The binder covers a stretch of beta sheet and its neighbouring loops on a bacterial DUF4258 domain-containing protein. The strands offer leucine and isoleucine side chains and exposed backbone, flanked by a phenylalanine in one loop and a histidine and several arginines elsewhere.

Target sequence: MRRPPKTPNLLSKVGHCLDQGRYLDTRHASLRQRQRWISRIEVLYVLRNGFHEQRKDKFDMAFKSWNYAVRGKTIDKRDLRIIVSFDENNMLIITAIELS

The binder is a nanobody that starts as: QVQLQESGGGLVQAGGSLRLSCAASGRTISDYEMGWYRQAPGKEREFVATIYWNGYARYADSVKGRFTISRDNAKNTVYLQMNSLKPEDTAVYYCAAVVTYGTDKHLSDPNDVDYWGQGTQVTVSS

Predicted structure:
Amino acid sequence: MRRPPKTPNLLSKVGHCLDQGRYLDTRHASLRQRQRWISRIEVLYVLRNGFHEQRKDKFDMAFKSWNYAVRGKTIDKRDLRIIVSFDENNMLIITAIELS
Amino acid sequence: QVQLQESGGGLVQAGGSLRLSCAASGRTISDYEMGWYRQAPGKEREFVATIYWNGYARYADSVKGRFTISRDNAKNTVYLQMNSLKPEDTAVYYCAAVVTYGTDKHLSDPNDVDYWGQGTQVTVSS
Repeated sequence: MRRPPKTPNLLSKVGHCLDQGRYLDTRHASLRQRQRWISRIEVLYVLRNGFHEQRKDKFDMAFKSWNYAVRGKTIDKRDLRIIVSFDENNMLIITAIELS
Repeated sequence: QVQLQESGGGLVQAGGSLRLSCAASGRTISDYEMGWYRQAPGKEREFVATIYWNGYARYADSVKGRFTISRDNAKNTVYLQMNSLKPEDTAVYYCAAVVTYGTDKHLSDPNDVDYWGQGTQVTVSS
């Protein structure tokens, strides 16, 4: 199967989705894991101010689409990697990973 | 230590419907991405559907429009409603769970799945 090309200029597409409110946070959170919790505010900050970590992009065989990594630091200097994907209408925030 | 138990499989004629259930024990499923895989004889295990904690569902192209995944966190159970069944849907169906918080794991990658159920057979006759 031939893979579709990656989205050119990922950060522009991310920013546009954020500006238009076309995103869904599909992560789960647990109150029992509060000390490792990554807030939506922190995720959105990194999505607007981070960089495309291209080597961490992964092709998803089940959906035949790319998952993209955006990485950056929050205001309080937490180093985060945010995984996003796109369906027809929305950016999906799939997971957030703290790298400290 | 999550145990997943599927039920609701069986024999059904083409065009019919079945509802699969996946009861979880040991831990609440509210913290997991949950989903379904299937394996037909002689084939590799294939992704069917996933559901996120917020209720957003995604499907393999082959089942989109015919299958609906849902979750009931109060009952610690995930469901797969299968309509308009075809003989090619014949397979063992497996419930799957993955811990995605703080990781890059996803249910759509079978190597990321943390817990599998035992499977339930679905047979669709022509």

All structures and binding effects here are model predictions, so experiments might show something different. Residues are numbered sequentially along each chain, without an antibody scheme. Mutations are always in the binder, and each mutant is built on and compared with the template, the best design so far.

## Mutant 1: R58S

The R58S substitution greatly reduces predicted affinity for the target. In the template, CDR2 residue R58 lies against target F63 and L92, while the mutant has no reliable binding mode. Serine is probably too short to replace the nonpolar stem of arginine there.

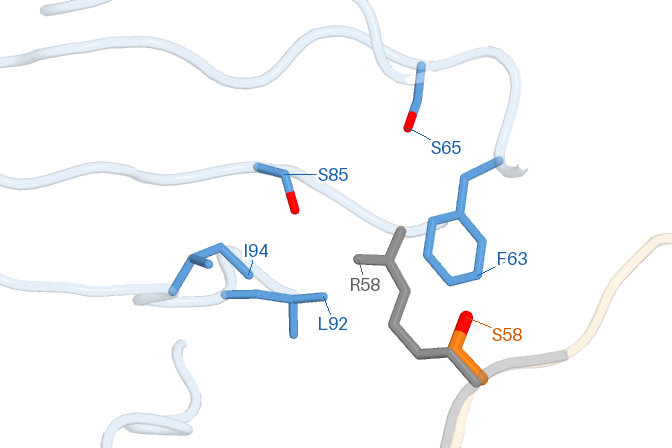
R58S near target F63 and L92, with the old side chain in gray, the new one in orange and target residues in blue. These views use one predicted model apiece and draw its polar contacts as dashes; only those that persist from model to model count as bonds in the text.

## Mutant 2: T50P + Y56H + Y101F + S108A

With T50P + Y56H + Y101F + S108A, modelled binding suffers badly. The mutations remove the hydroxyls of binder Y56, Y101 and S108, residues that hydrogen-bond to target D87, the R36 and I38 backbone, and D60 respectively. Proline may also distort the binder at T50, which only grazes target F63. The complex is too uncertain to single out a cause.

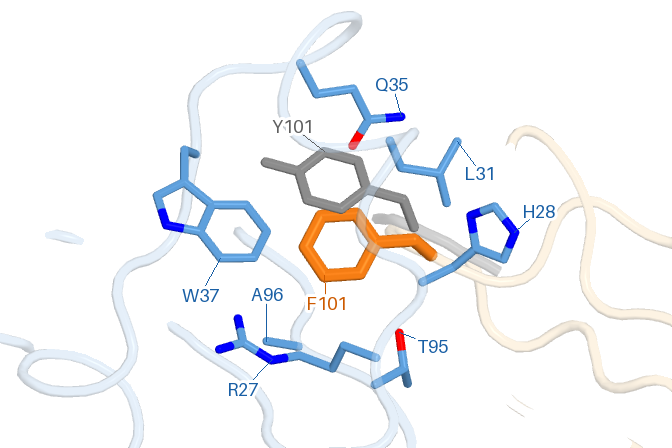
Y101F near target H28, Q35 and W37.

## Mutant 3: Y52Q + W53T + R58Y + T103M

For Y52Q + W53T + R58Y + T103M, predicted affinity is much worse. The template's Y52 and W53 cover target T26 to H28, its R58 covers F63 and L92, and its T103 backbone bonds to T95. The mutant cannot be placed dependably, perhaps because so much of CDR2 changes at once.

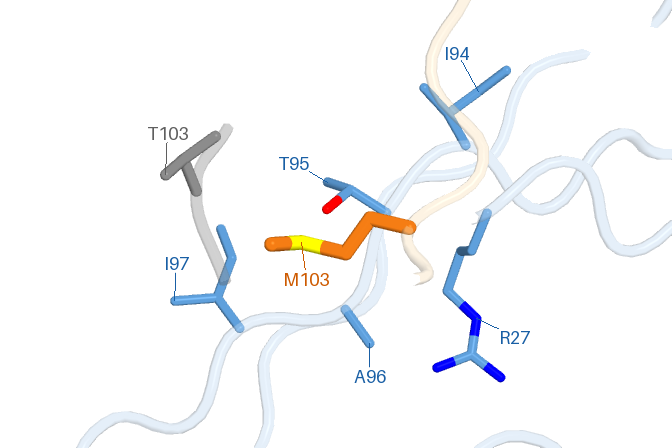
T103M laid onto the template's pose, near target I94, T95 and A96.

## Mutant 4: G102S

Per the model, G102S probably does not alter affinity. The CDR3 glycine skims target T95 to I97, and serine finds no lasting partner. Binder Y101 loses its bond to the target R36 backbone, and binder D104 its salt bridge to target K58, suggesting that neither is essential. The template stays.

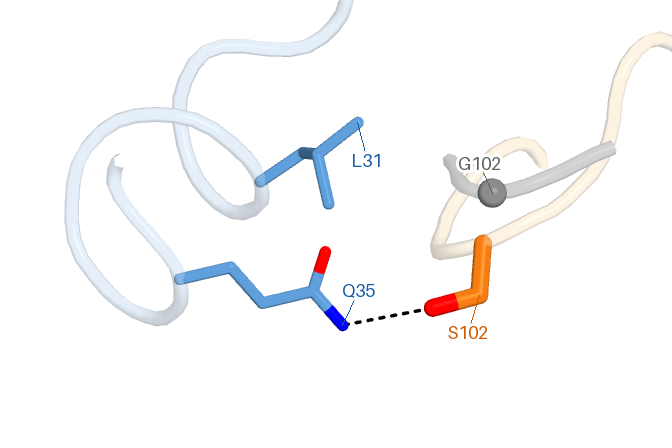
G102S near target L31 and Q35, with the old binder laid onto the new pose.

## Mutant 5: D31L + N54D + Y101K + S108V

With D31L + N54D + Y101K + S108V in place, predicted binding is far weaker than for the template. All four original residues make hydrogen bonds, to target residues including D25, H28, S30 and D60, and no convincing complex remains. An acid beside target D25 and a lysine near its arginines could both be repelled, though neither is tested alone.

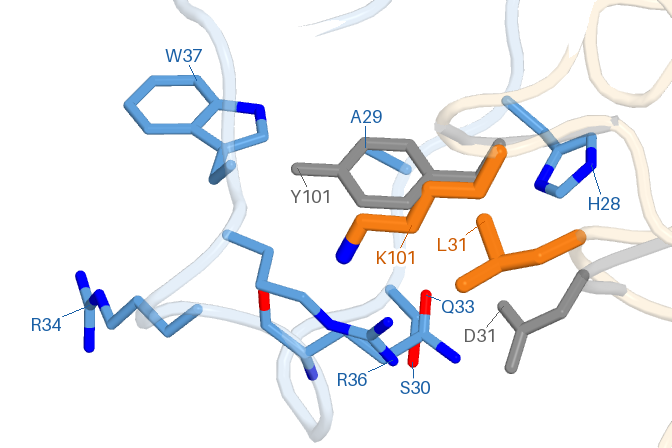
Y101K and D31L laid onto the template's pose, near target H28, S30 and W37.

## Mutant 6: S108L

The S108L substitution sharply reduces computed affinity. Binder S108, in CDR3, hydrogen-bonds to target D60 while resting against F63. Leucine cannot make that bond and may crowd the site, which could explain why the model no longer settles on a pose.

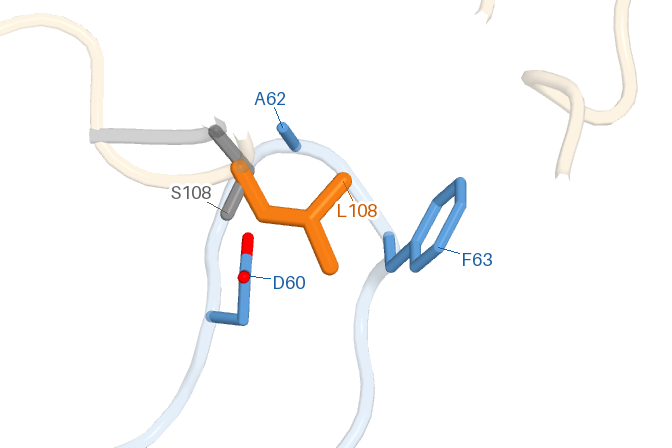
S108L near target D60, A62 and F63.

## Mutant 7: E33A + Y52F + Y101E + S108R

With E33A + Y52F + Y101E + S108R, predicted binding suffers severely. In the template, E33 and Y101 meet target H28, the former only lightly, Y52 meets target T26, and S108 bonds to target D60. The mutant's placement is unresolved. Given S108L, the bulky arginine is a plausible cause, but the others may contribute.

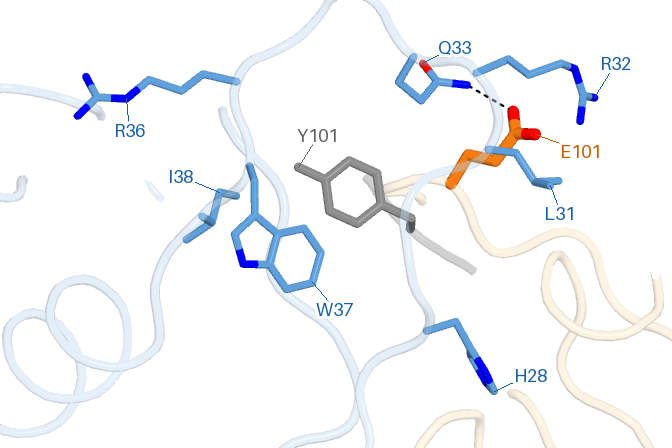
Y101E near target H28, R32 and R36.

## Mutant 8: D31L + Y52F + W53F + S108R

For D31L + Y52F + W53F + S108R, expected affinity is much worse. Phenylalanine lacks the ring NH with which binder W53 can bond to the backbone of target T26 and R27, and leucine cannot copy the bond from binder D31 to target S30. No trustworthy pose emerges, and with S108 replaced again the effects cannot be separated.

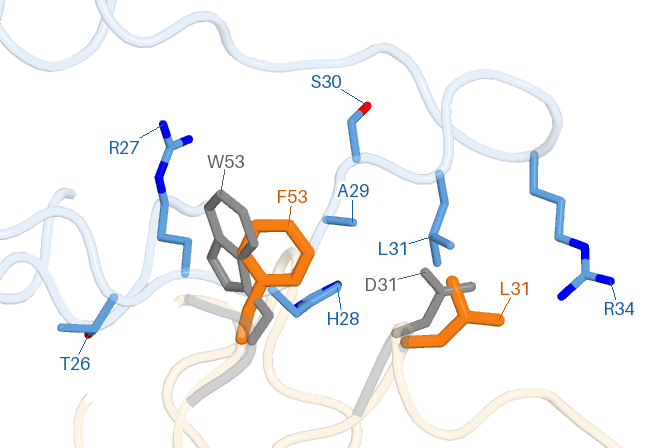
W53F and D31L near target T26, R27, H28 and S30.

## Mutant 9: E33S

Per the model, E33S probably leaves affinity unchanged. This CDR1 position goes from brushing target H28 to making a backbone hydrogen bond with it, and target K58 switches its salt bridge from binder D104 to D109. The extra bond brings no evident benefit, and the mutation is not kept.

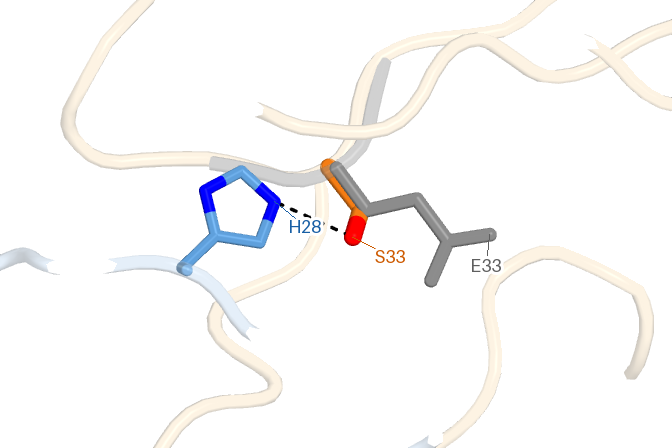
E33S beside target H28.

## Mutant 10: N54H

With N54H in place, modelled binding is about the same as for the template. Histidine gives up the CDR2 asparagine's bond to the target D25 backbone, and binder Y101 loses its bond to target R36. New contacts from binder W53 to target T26 and binder G102 to target T95 may compensate, while target K58 again changes partner. The template stays.

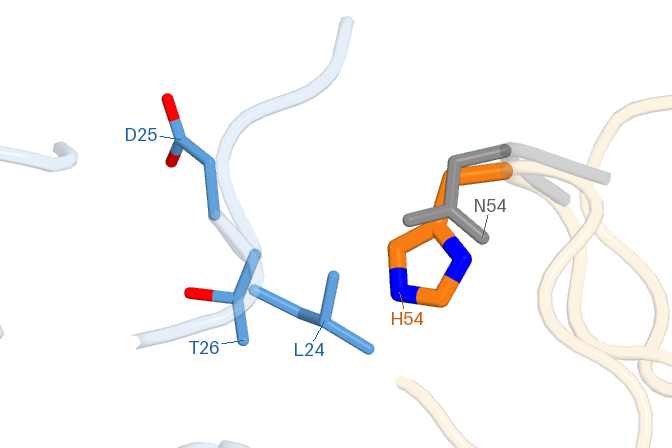
N54H near target L24, D25 and T26.

## Mutant 11: G102Y

The G102Y substitution is predicted to be neutral for affinity. Tyrosine reaches target S30 and Q35 and bonds to the backbone of S30 and L31. However, binder T100 loses its bond to target T95, and binder Y101 loses contacts with target R36 and W37. The trade appears even and is not carried forward.

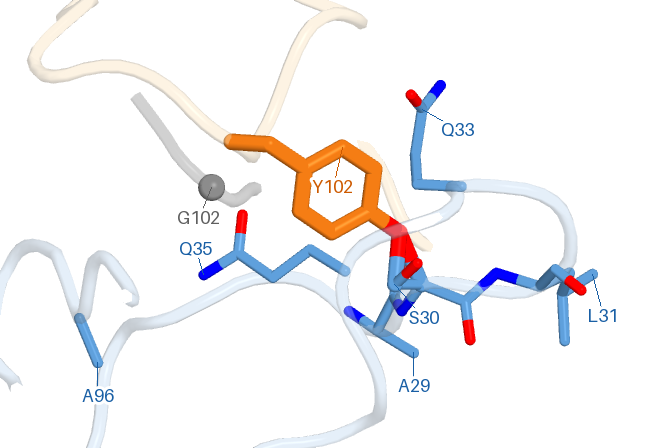
G102Y near target S30, L31 and Q35.

## Mutant 12: Y56N

With Y56N, computed binding suffers. The CDR2 tyrosine lays its ring on target L24 and L92 and hydrogen-bonds to D87. Asparagine is probably too short and polar to do both jobs, and the mutant's docking is uncertain.

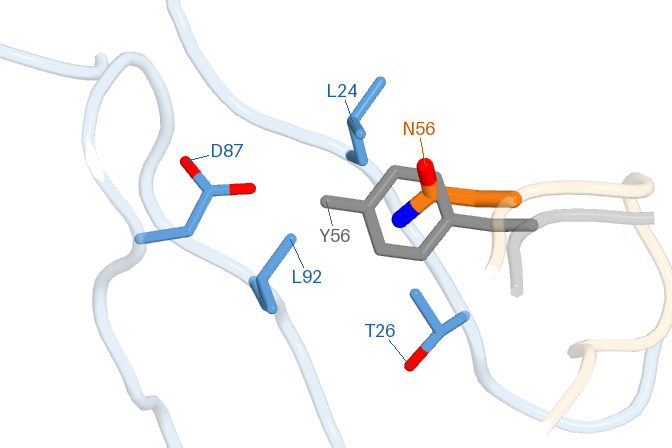
Y56N near target L24, D87 and L92.

## Mutant 13: W53Y + T100V + Y101P + H106L

For W53Y + T100V + Y101P + H106L, predicted affinity improves, and this becomes the template. Binder Y53 rests on target H28 and A29 without tryptophan's hydrogen bonds. In CDR3, V100 exchanges bonds to target H28 and T95 for packing against H28, P101 trades tyrosine's contacts for a backbone bond to target R34, and L106 only grazes target I94, where histidine sat firmly.

Binder E33 also closes on target H28, while binder D104 loses its salt bridge. Proline may stiffen the loop usefully, but the contacts do not clearly explain the gain, and no single mutation can be credited.

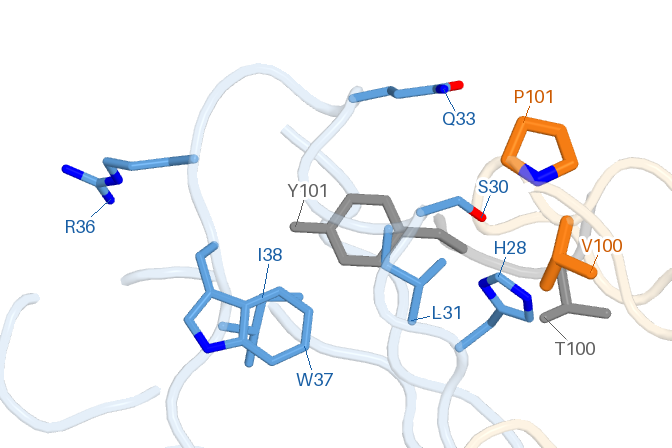
Y101P and T100V near target H28, L31 and W37.

## Mutant 14: R58Y

Per the model, R58Y probably lowers affinity a great deal. Arginine's fit against target F63 and L92 gives way to an ill-defined complex. Since both serine and tyrosine fare badly, bulk alone seems insufficient, and arginine's reach, flexibility or charge may matter.

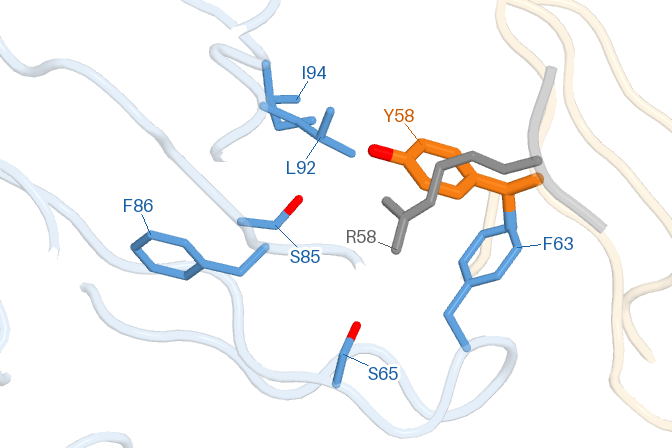
R58Y near target F63, L92 and I94.

## Mutant 15: S30T + Y53W + L106I + D109E

With S30T + Y53W + L106I + D109E in place, predicted binding is weaker than for the template. Binder T30 and I106 behave like their predecessors, but W53 loses target A29, and E109 fails to keep aspartate's salt bridge to target K58. Binder E33 also loosens from target H28, and binder R27 approaches the like-charged target R34. Any of these could contribute.

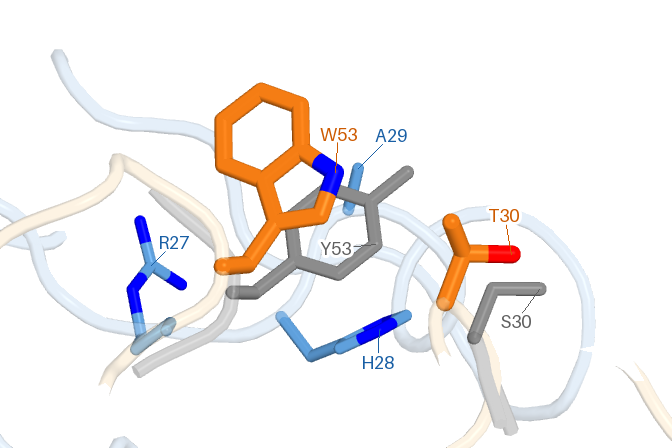
Y53W and S30T near target R27, H28 and A29.

## Mutant 16: P101D

The P101D substitution enhances predicted affinity and joins the template. Aspartate loses proline's backbone bond and only lightly meets target R32, R34, Q35 and T95. Binder Y53 gains packing against target R27 and binder D112 a salt bridge to target K58, while binder S30, Y32 and E33 lose contacts with target H28.

Attraction to the nearby arginines, or a shift of CDR3, may account for the gain. Glutamate here was part of a much weaker mutant, but that one also carried S108R and had a different template.

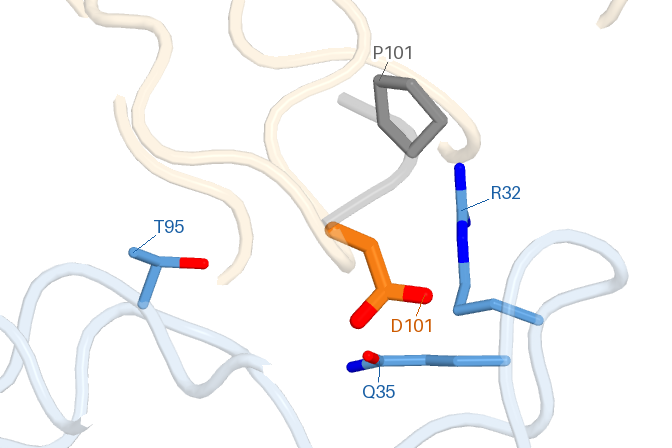
P101D near target R32, Q35 and T95.

## Mutant 17: V100T + D101Y + L106H + D112G

With V100T + D101Y + L106H + D112G, modelled binding suffers. Binder T100 regains its backbone bond to target T95, Y101 leans on target L31, and H106 makes only glancing contact. Glycine removes the D112 salt bridge to target K58, and binder N54 stops packing against target T26. Losing two acids near basic target residues is a plausible cause, though not an isolated one.

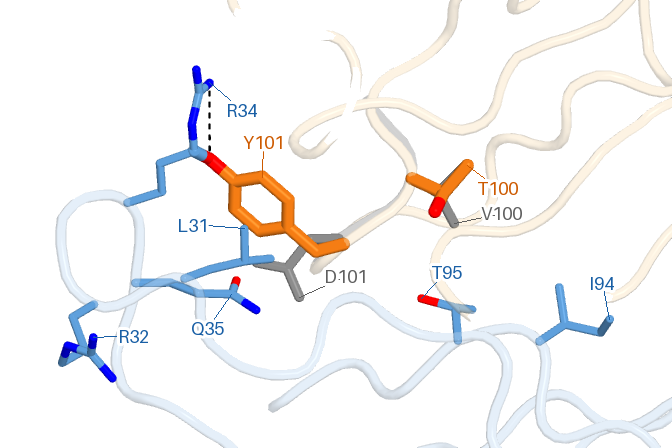
D101Y and V100T near target L31, R34 and T95.

## What the predictions favor

The best design is mutant 16, which carries W53Y + T100V + Y101D + H106L relative to the start. It is predicted to bind far better than the starting nanobody, through a confidently modelled interface.

Final sequence: QVQLQESGGGLVQAGGSLRLSCAASGRTISDYEMGWYRQAPGKEREFVATIYYNGYARYADSVKGRFTISRDNAKNTVYLQMNSLKPEDTAVYYCAAVVVDGTDKLLSDPNDVDYWGQGTQVTVSS

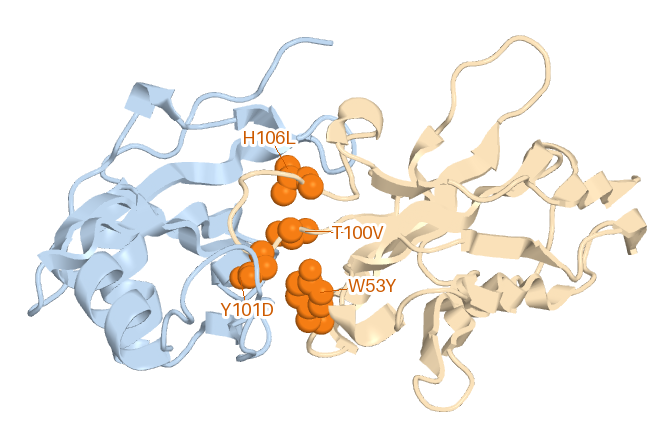
The final complex, with the target in pale blue, the binder in pale orange and side chains that differ from the start as orange spheres.

The predictions favor a binder that covers the target's nonpolar patch. Single mutations support arginine at binder position 58 against target F63 and L92, tyrosine at 56 spanning target L24, L92 and D87, and a small hydrogen-bonding serine at 108 beside target D60 and F63. Around these, the binder's aromatic F47, Y52 and Y53 add packing, and its N54 and T103 make hydrogen bonds involving backbone.

In CDR3, the model prefers aspartate to proline at 101, near the target's arginines, and pairs binder D109 and D112 with target K58, although those two were changed only alongside other mutations. Binder positions 33, 54 and 102 tolerate the single replacements tried without gain. The changes to avoid are replacing R58, shortening Y56, putting bulk at S108 and, more tentatively, disturbing the CDR3 aspartates that face the target's basic residues.